Student: The target is a head-tail connector protein from Hymenobacter, with this sequence: MPLPITLADAKAQCRIPDRDTAEDALLQSYLVVAGAVFEKLSKRSFDATGDEALTAGELAIAGQWLLLMVAHLYDTRQPVITDVRAVSVEVPKTLDFLMDLIRVPSL

The starting design is a 93-residue minibinder: SEDSPRDFLKKLRDLFKENRDDDDDDNEFAKQLKKLLDNPELYKKDPKSFKDALKKLIDTEEFAKLVADNPKLLAKIVKLMIDAYDEIEKAQQ

Where on the target does it sit?

Tutor: On a mostly helical surface. The target's Ala56, Gly57, Ala60, Phe97, Leu98 and Leu101 offer nonpolar contacts, alongside its charged Glu58, Lys93 and Asp100. The binder meets them with its fourth, fifth and sixth helices. Every structure and outcome here is computed, and none is measured.

Student: With the starting design as our template, what does M81H do in the sixth helix?

Tutor: The variant ranks far lower. The binder's Met81 rests against the target's Phe97, and with histidine there is no reliable model of the complex. A rigid, polar ring is probably a poor substitute for a flexible, greasy chain beside that phenyl group.

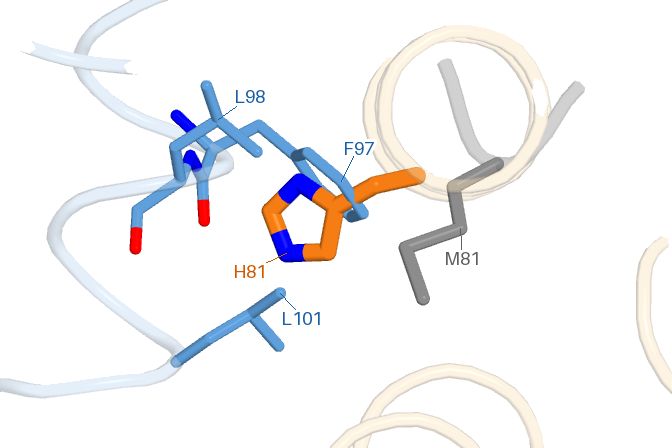
M81H is laid onto the earlier pose near the target's Phe97, Leu98 and Leu101, with the old side chain gray, the new one orange and target residues blue. Each close-up shows one of several predicted models, with close polar atoms joined by dashes; the text goes by what most predictions agree on, which may be fewer bonds.

Student: What about L42K/A64G/E89A?

Tutor: It ranks about the same, so the template stays. Binder position 42 has no lasting target contact either way. Gly64 only grazes the target's Ala56, where alanine packed, and Ala89 gives up the salt bridge to the target's Lys93. Elsewhere, the binder's Phe63 gains the target's Ile61 while its Lys51 leaves the target's Leu101. The salt bridge seems dispensable, though gains may offset losses.

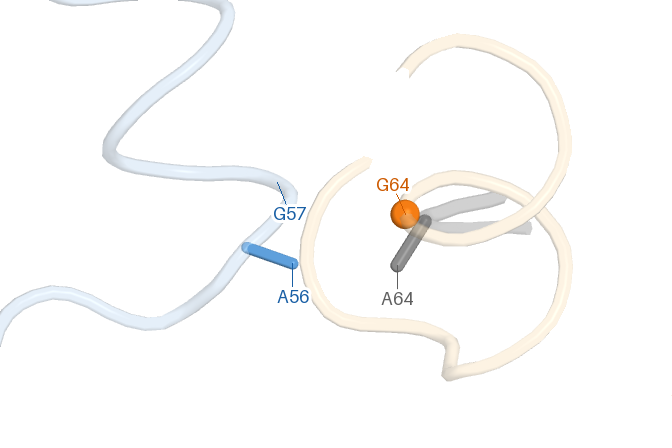
A64G is shown beside the target's Ala56 and Gly57.

Student: How does N27S/Y85H fare?

Tutor: Its predicted affinity is lower. Binder position 27 lies in a loop without steady target contact, and His85 meets the target's Phe97 as tyrosine did. The binder's Asp59 gains a hydrogen bond to the target's Thr55, but its Lys51 and Ile82 lose packing against the target's Leu101 and Phe97, respectively, and its Glu89 salt bridge goes. Those losses may explain the drop, though neither change is isolated.

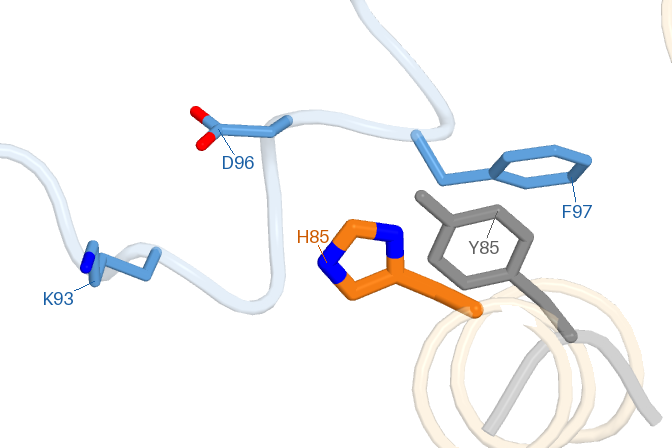
Y85H appears with the target's Lys93, Asp96 and Phe97.

Student: And A75K, in the sixth helix?

Tutor: It comes out level in the prediction and is not kept. The binder's Ala75 hardly reaches the target's Gln64, whereas lysine extends to hydrogen-bond with the target's Gln13. That bond may only just repay the cost of restraining a long, well-hydrated side chain.

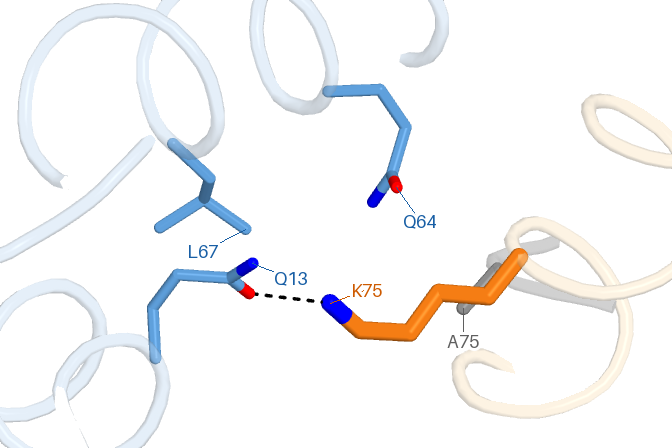
A75K is drawn with the target's Gln13, Gln64 and Leu67.

Student: What happens with I58K, in the fourth helix?

Tutor: Predicted affinity is much lower. The binder's Ile58 lightly touches the target's Gly57, Ile61 and Leu101, and the lysine variant cannot be placed with confidence. The likely problem is a charge in nonpolar surroundings, where it loses water without gaining a partner.

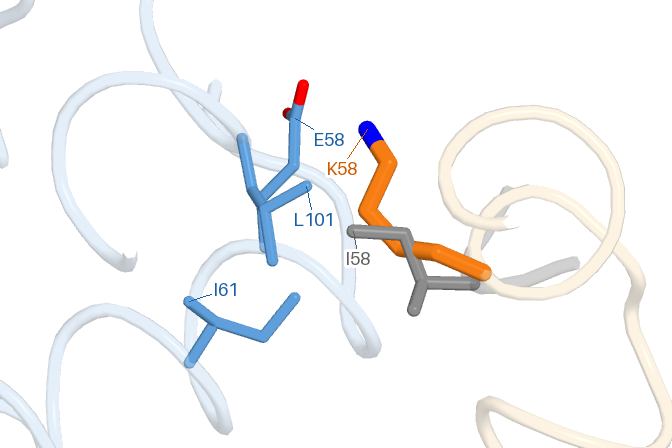
I58K is shown among the target's Glu58, Ile61 and Leu101.

Student: Where does Y85F/E89Q land?

Tutor: About even with the template, which stays. The binder's Phe85 still lies against the target's Phe97, while Gln89 loses the pairing with the target's Lys93. This suggests that neither the tyrosine hydroxyl nor that salt bridge contributes much.

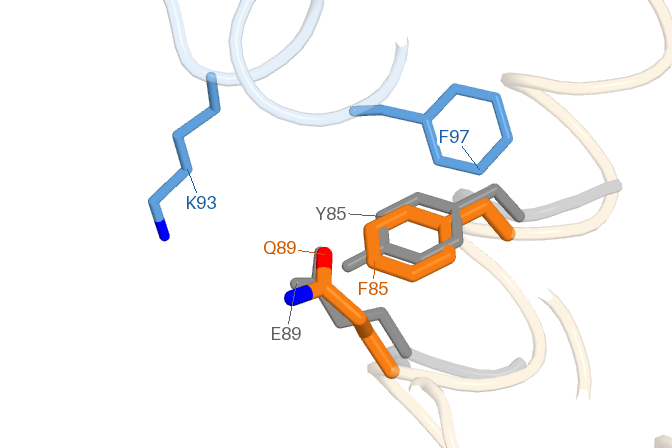
Y85F/E89Q appears beside the target's Lys93 and Phe97.

Student: What does V67D/A75L do?

Tutor: It comes out far behind in the prediction. The binder's Val67, in the fifth helix, and Ala75 only brush the target's Ala60 and Gln64, respectively, yet the variant has no dependable bound arrangement. Aspartate may be costly beside a nonpolar surface, or leucine may crowd its neighbors; the two effects cannot be separated.

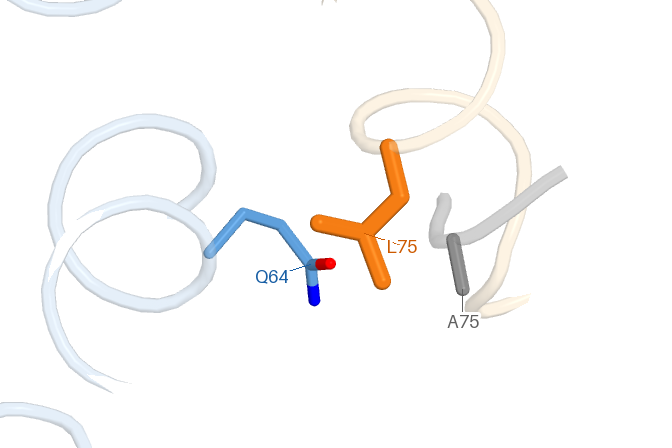
A75L is laid onto the earlier pose beside the target's Gln64.

Student: K55E/F63W/L74A alters all three contacting helices. What is the result?

Tutor: It ranks far lower, with no trustworthy placement. In the template, Lys55 hydrogen-bonds to the backbone of the target's Asp100, Phe63 covers the target's Gly57, and Leu74 fits against the target's Ala60 and Gln64. Glutamate could repel that aspartate, tryptophan could be too bulky, and alanine could leave a hollow.

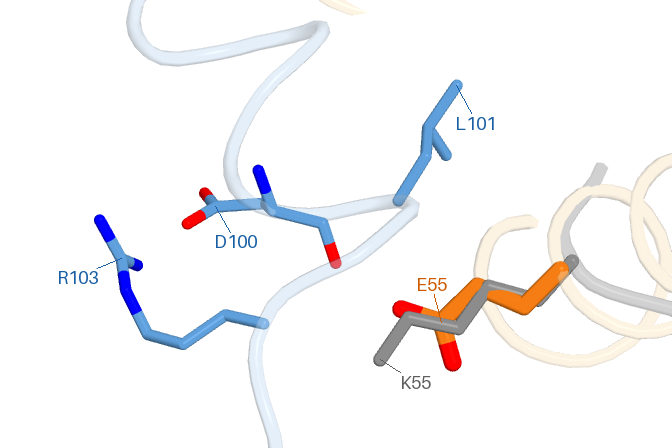
K55E is overlaid on the earlier pose near the target's Asp100, Leu101 and Arg103.

Student: And L54V/F63M/Y85H?

Tutor: Predicted affinity is far lower, and the binder's position becomes uncertain. Its Leu54 normally nestles against the target's Phe97 and Leu101, which a shorter valine may not reach. Methionine removes the flat ring over the target's Gly57, and histidine puts a smaller ring by the target's Phe97. Any of these might contribute.

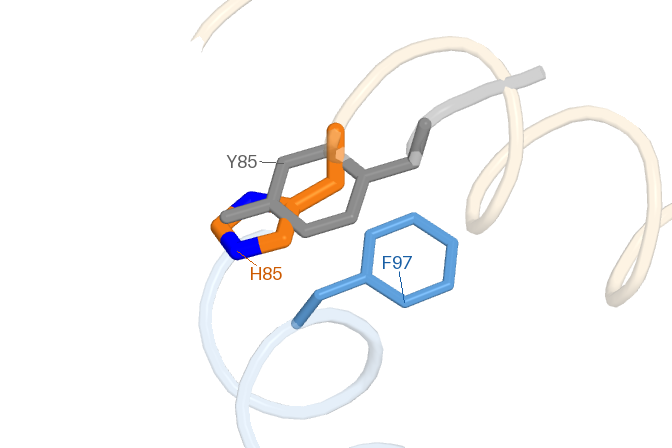
Y85H is shown next to the target's Phe97.

Student: How about I58L?

Tutor: That ranks lower, even though the binder's Leu58 packs against the target's Ile61 and Leu101, which isoleucine only skimmed. The contacts do not explain this. Perhaps isoleucine's branching close to the backbone suits the space better.

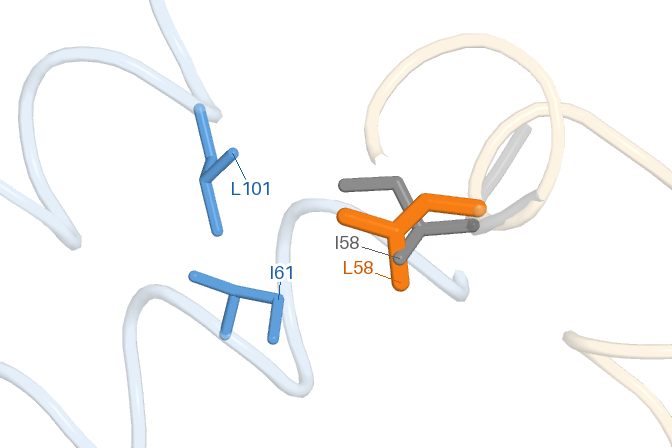
I58L is drawn with the target's Ile61 and Leu101.

Student: What comes of K55R/P71L/Y85H?

Tutor: It ranks higher and becomes the template. Arg55 keeps lysine's hydrogen bond to the backbone of the target's Asp100 and its contact with the target's Leu101, and His85 stays against the target's Phe97. The binder's Pro71 had no stable contact, but Leu71 reaches the target's Asp9 and Leu67. That added packing from the sixth helix is a plausible cause, although the changes are only judged together.

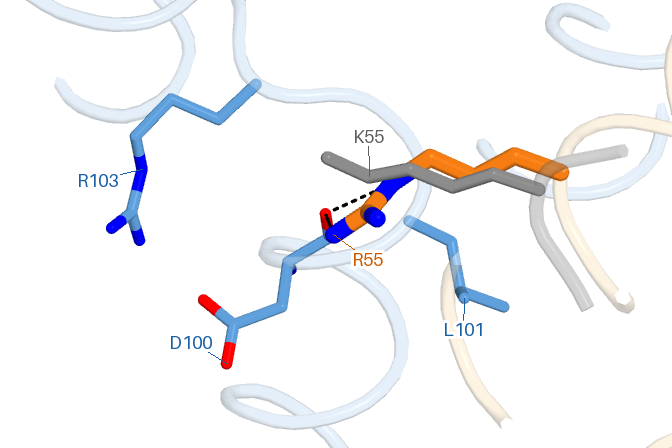
K55R appears with the target's Asp100, Leu101 and Arg103.

Student: On that template, what does I82Y do?

Tutor: Predicted affinity is higher, and the change is carried forward. The binder's Ile82, in the sixth helix, touches the target's Thr94 and Phe97. Tyrosine keeps both and adds the target's Lys93. Its broad ring probably covers more of that helix, while its hydroxyl tolerates a polar edge.

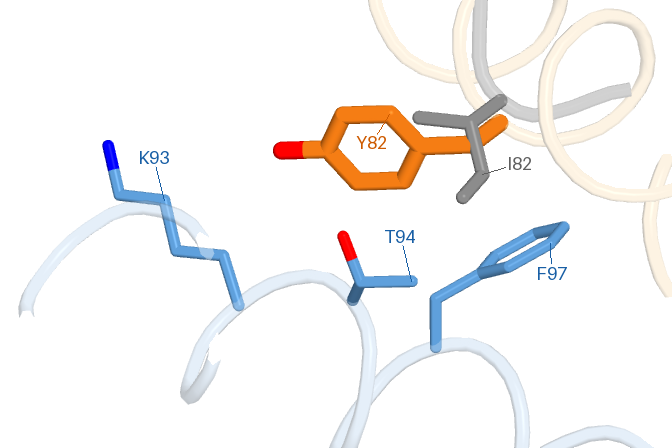
I82Y is shown against the target's Lys93, Thr94 and Phe97.

Student: What about K51E, in the fourth helix?

Tutor: The variant falls far behind in the prediction. The binder's Lys51 forms a salt bridge with the target's Asp100 and leans on the target's Leu101. With glutamate, no convincing complex emerges, most likely because charge reversal turns attraction into repulsion.

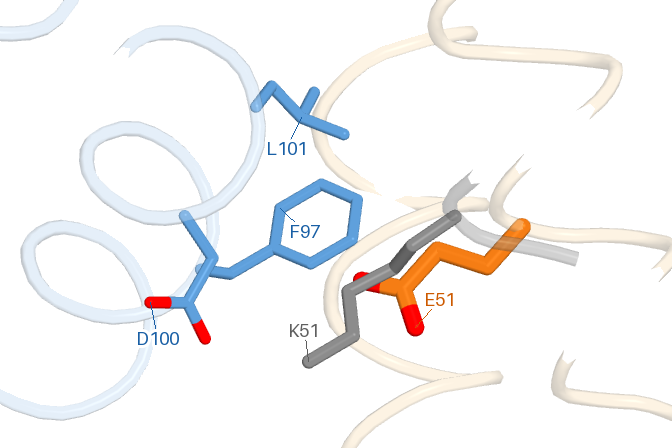
K51E is laid onto the earlier pose by the target's Phe97, Asp100 and Leu101.

Student: How does L42K/D59N compare?

Tutor: It is predicted to stabilize the complex, and both changes join the template. Binder position 42, in the third helix, still makes no steady contact. Asn59 retains aspartate's hydrogen bond to the target's Thr55 and also settles against the target's Glu58. Removing a negative charge beside that glutamate plausibly relieves repulsion, though an indirect contribution from Lys42 remains possible.

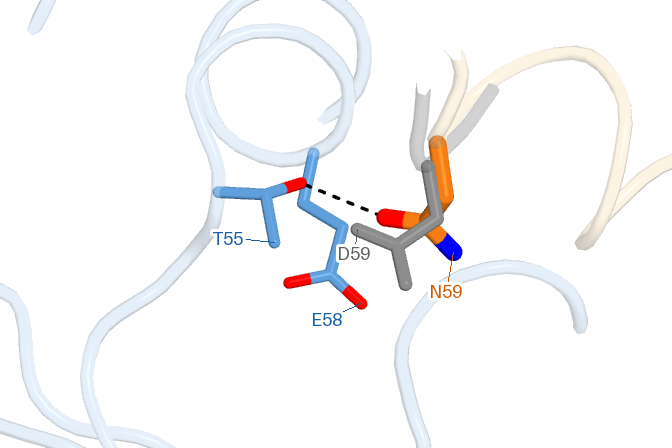
D59N is drawn beside the target's Thr55 and Glu58.

Student: And N59E/L74F/V78I?

Tutor: It ranks much lower and yields no reliable complex. Glu59 puts a negative charge back near the target's Glu58. The binder's Leu74 and Val78, which sit around the target's Gln64 and touch its Ala60 and Leu98, respectively, both grow. Repulsion, crowding or both could be responsible.

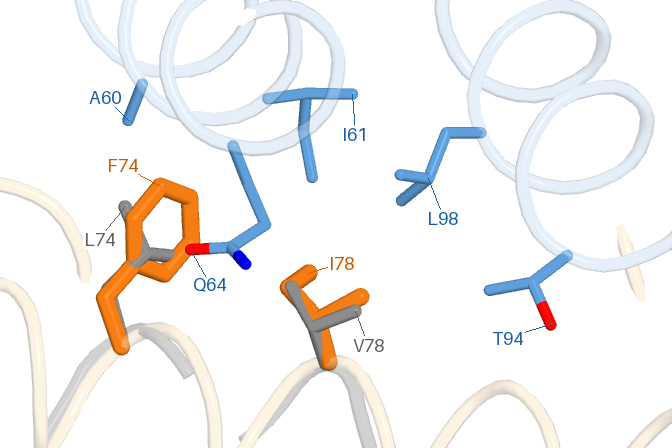
L74F/V78I appears with the target's Ala60, Gln64 and Leu98.

Student: What does L54M/A75S/M81F give?

Tutor: It is predicted to destabilize the complex. The binder's Met54 loses leucine's contact with the target's Phe97 and only grazes the target's Leu101. Ser75, like alanine, skims the target's Gln64, and Phe81 keeps methionine's contact with the target's Phe97. Lost packing at position 54 is the visible suspect, but it is not tested alone.

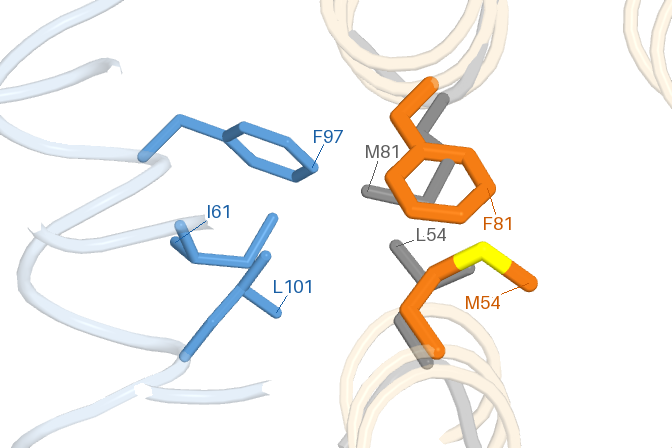
L54M/M81F is shown near the target's Ile61, Phe97 and Leu101.

Student: What about I58F/A64E/L71F?

Tutor: Predicted affinity is far lower. The binder's Phe58 spreads beyond the target's Ile61 to its Gly57, Glu58 and Leu101, and the binder's Glu64 and Arg55 gain hydrogen bonds to the target backbone. However, Phe71 loses leucine's packing against the target's Asp9 and Leu67, and Asn59 slips off the target's Glu58. The larger side chains may make new contacts at the expense of a better overall fit.

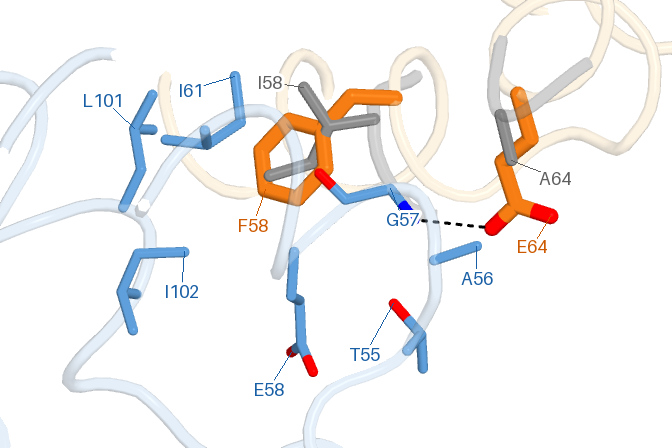
I58F/A64E is drawn with the target's Ala56, Gly57, Glu58, Ile61 and Leu101.

Student: Which design ranks highest overall?

Tutor: The one carrying L42K/K55R/D59N/P71L/I82Y/Y85H, which ranks far higher than the start and has a confidently predicted interface. Its sequence is: SEDSPRDFLKKLRDLFKENRDDDDDDNEFAKQLKKLLDNPEKYKKDPKSFKDALRKLINTEEFAKLVADNLKLLAKIVKLMYDAHDEIEKAQQ

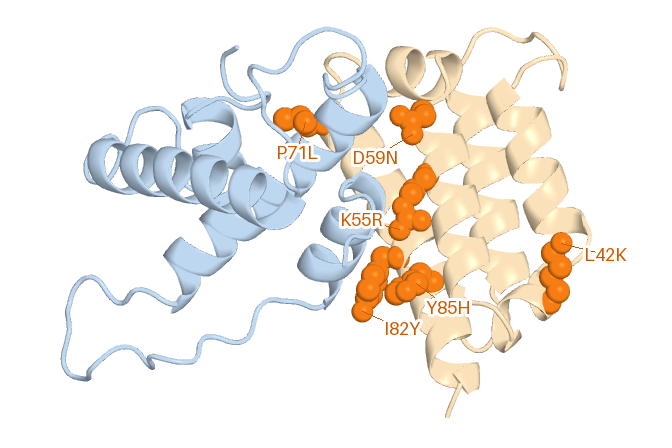
The whole final complex shows the target in pale blue and the binder in pale orange, with side chains that differ from the start as orange spheres.

Student: So what does this target want from a binder?

Tutor: The predictions favor a closely fitted nonpolar center. The binder's Leu54, Met81 and Tyr82 gather around the target's Phe97, joined by a ring at position 85. Its Ile58 and Phe63 cover the target's Ile61, its small Ala64 meets the target's Ala56, and its Leu74 and Val78 flank the target's Gln64. Leu71 extends the contact to the target's Asp9 and Leu67, though only Tyr82 shows a benefit as a lone change.

Around that center, they favor a positive Lys51 facing the target's Asp100, a long hydrogen-bond donor at binder position 55, and a neutral Asn59 beside the target's Thr55 and Glu58. The salt bridge from binder position 89 appears optional.

They disfavor glutamate at binder position 51, histidine at 81, and lysine or even leucine at 58. Less certainly, because the changes come in groups, they discourage acids at 55, 59 and 67, and reshaping the side chains at 54, 63, 74 and 78. Matching shape and charge appears to matter more than simply adding contacts.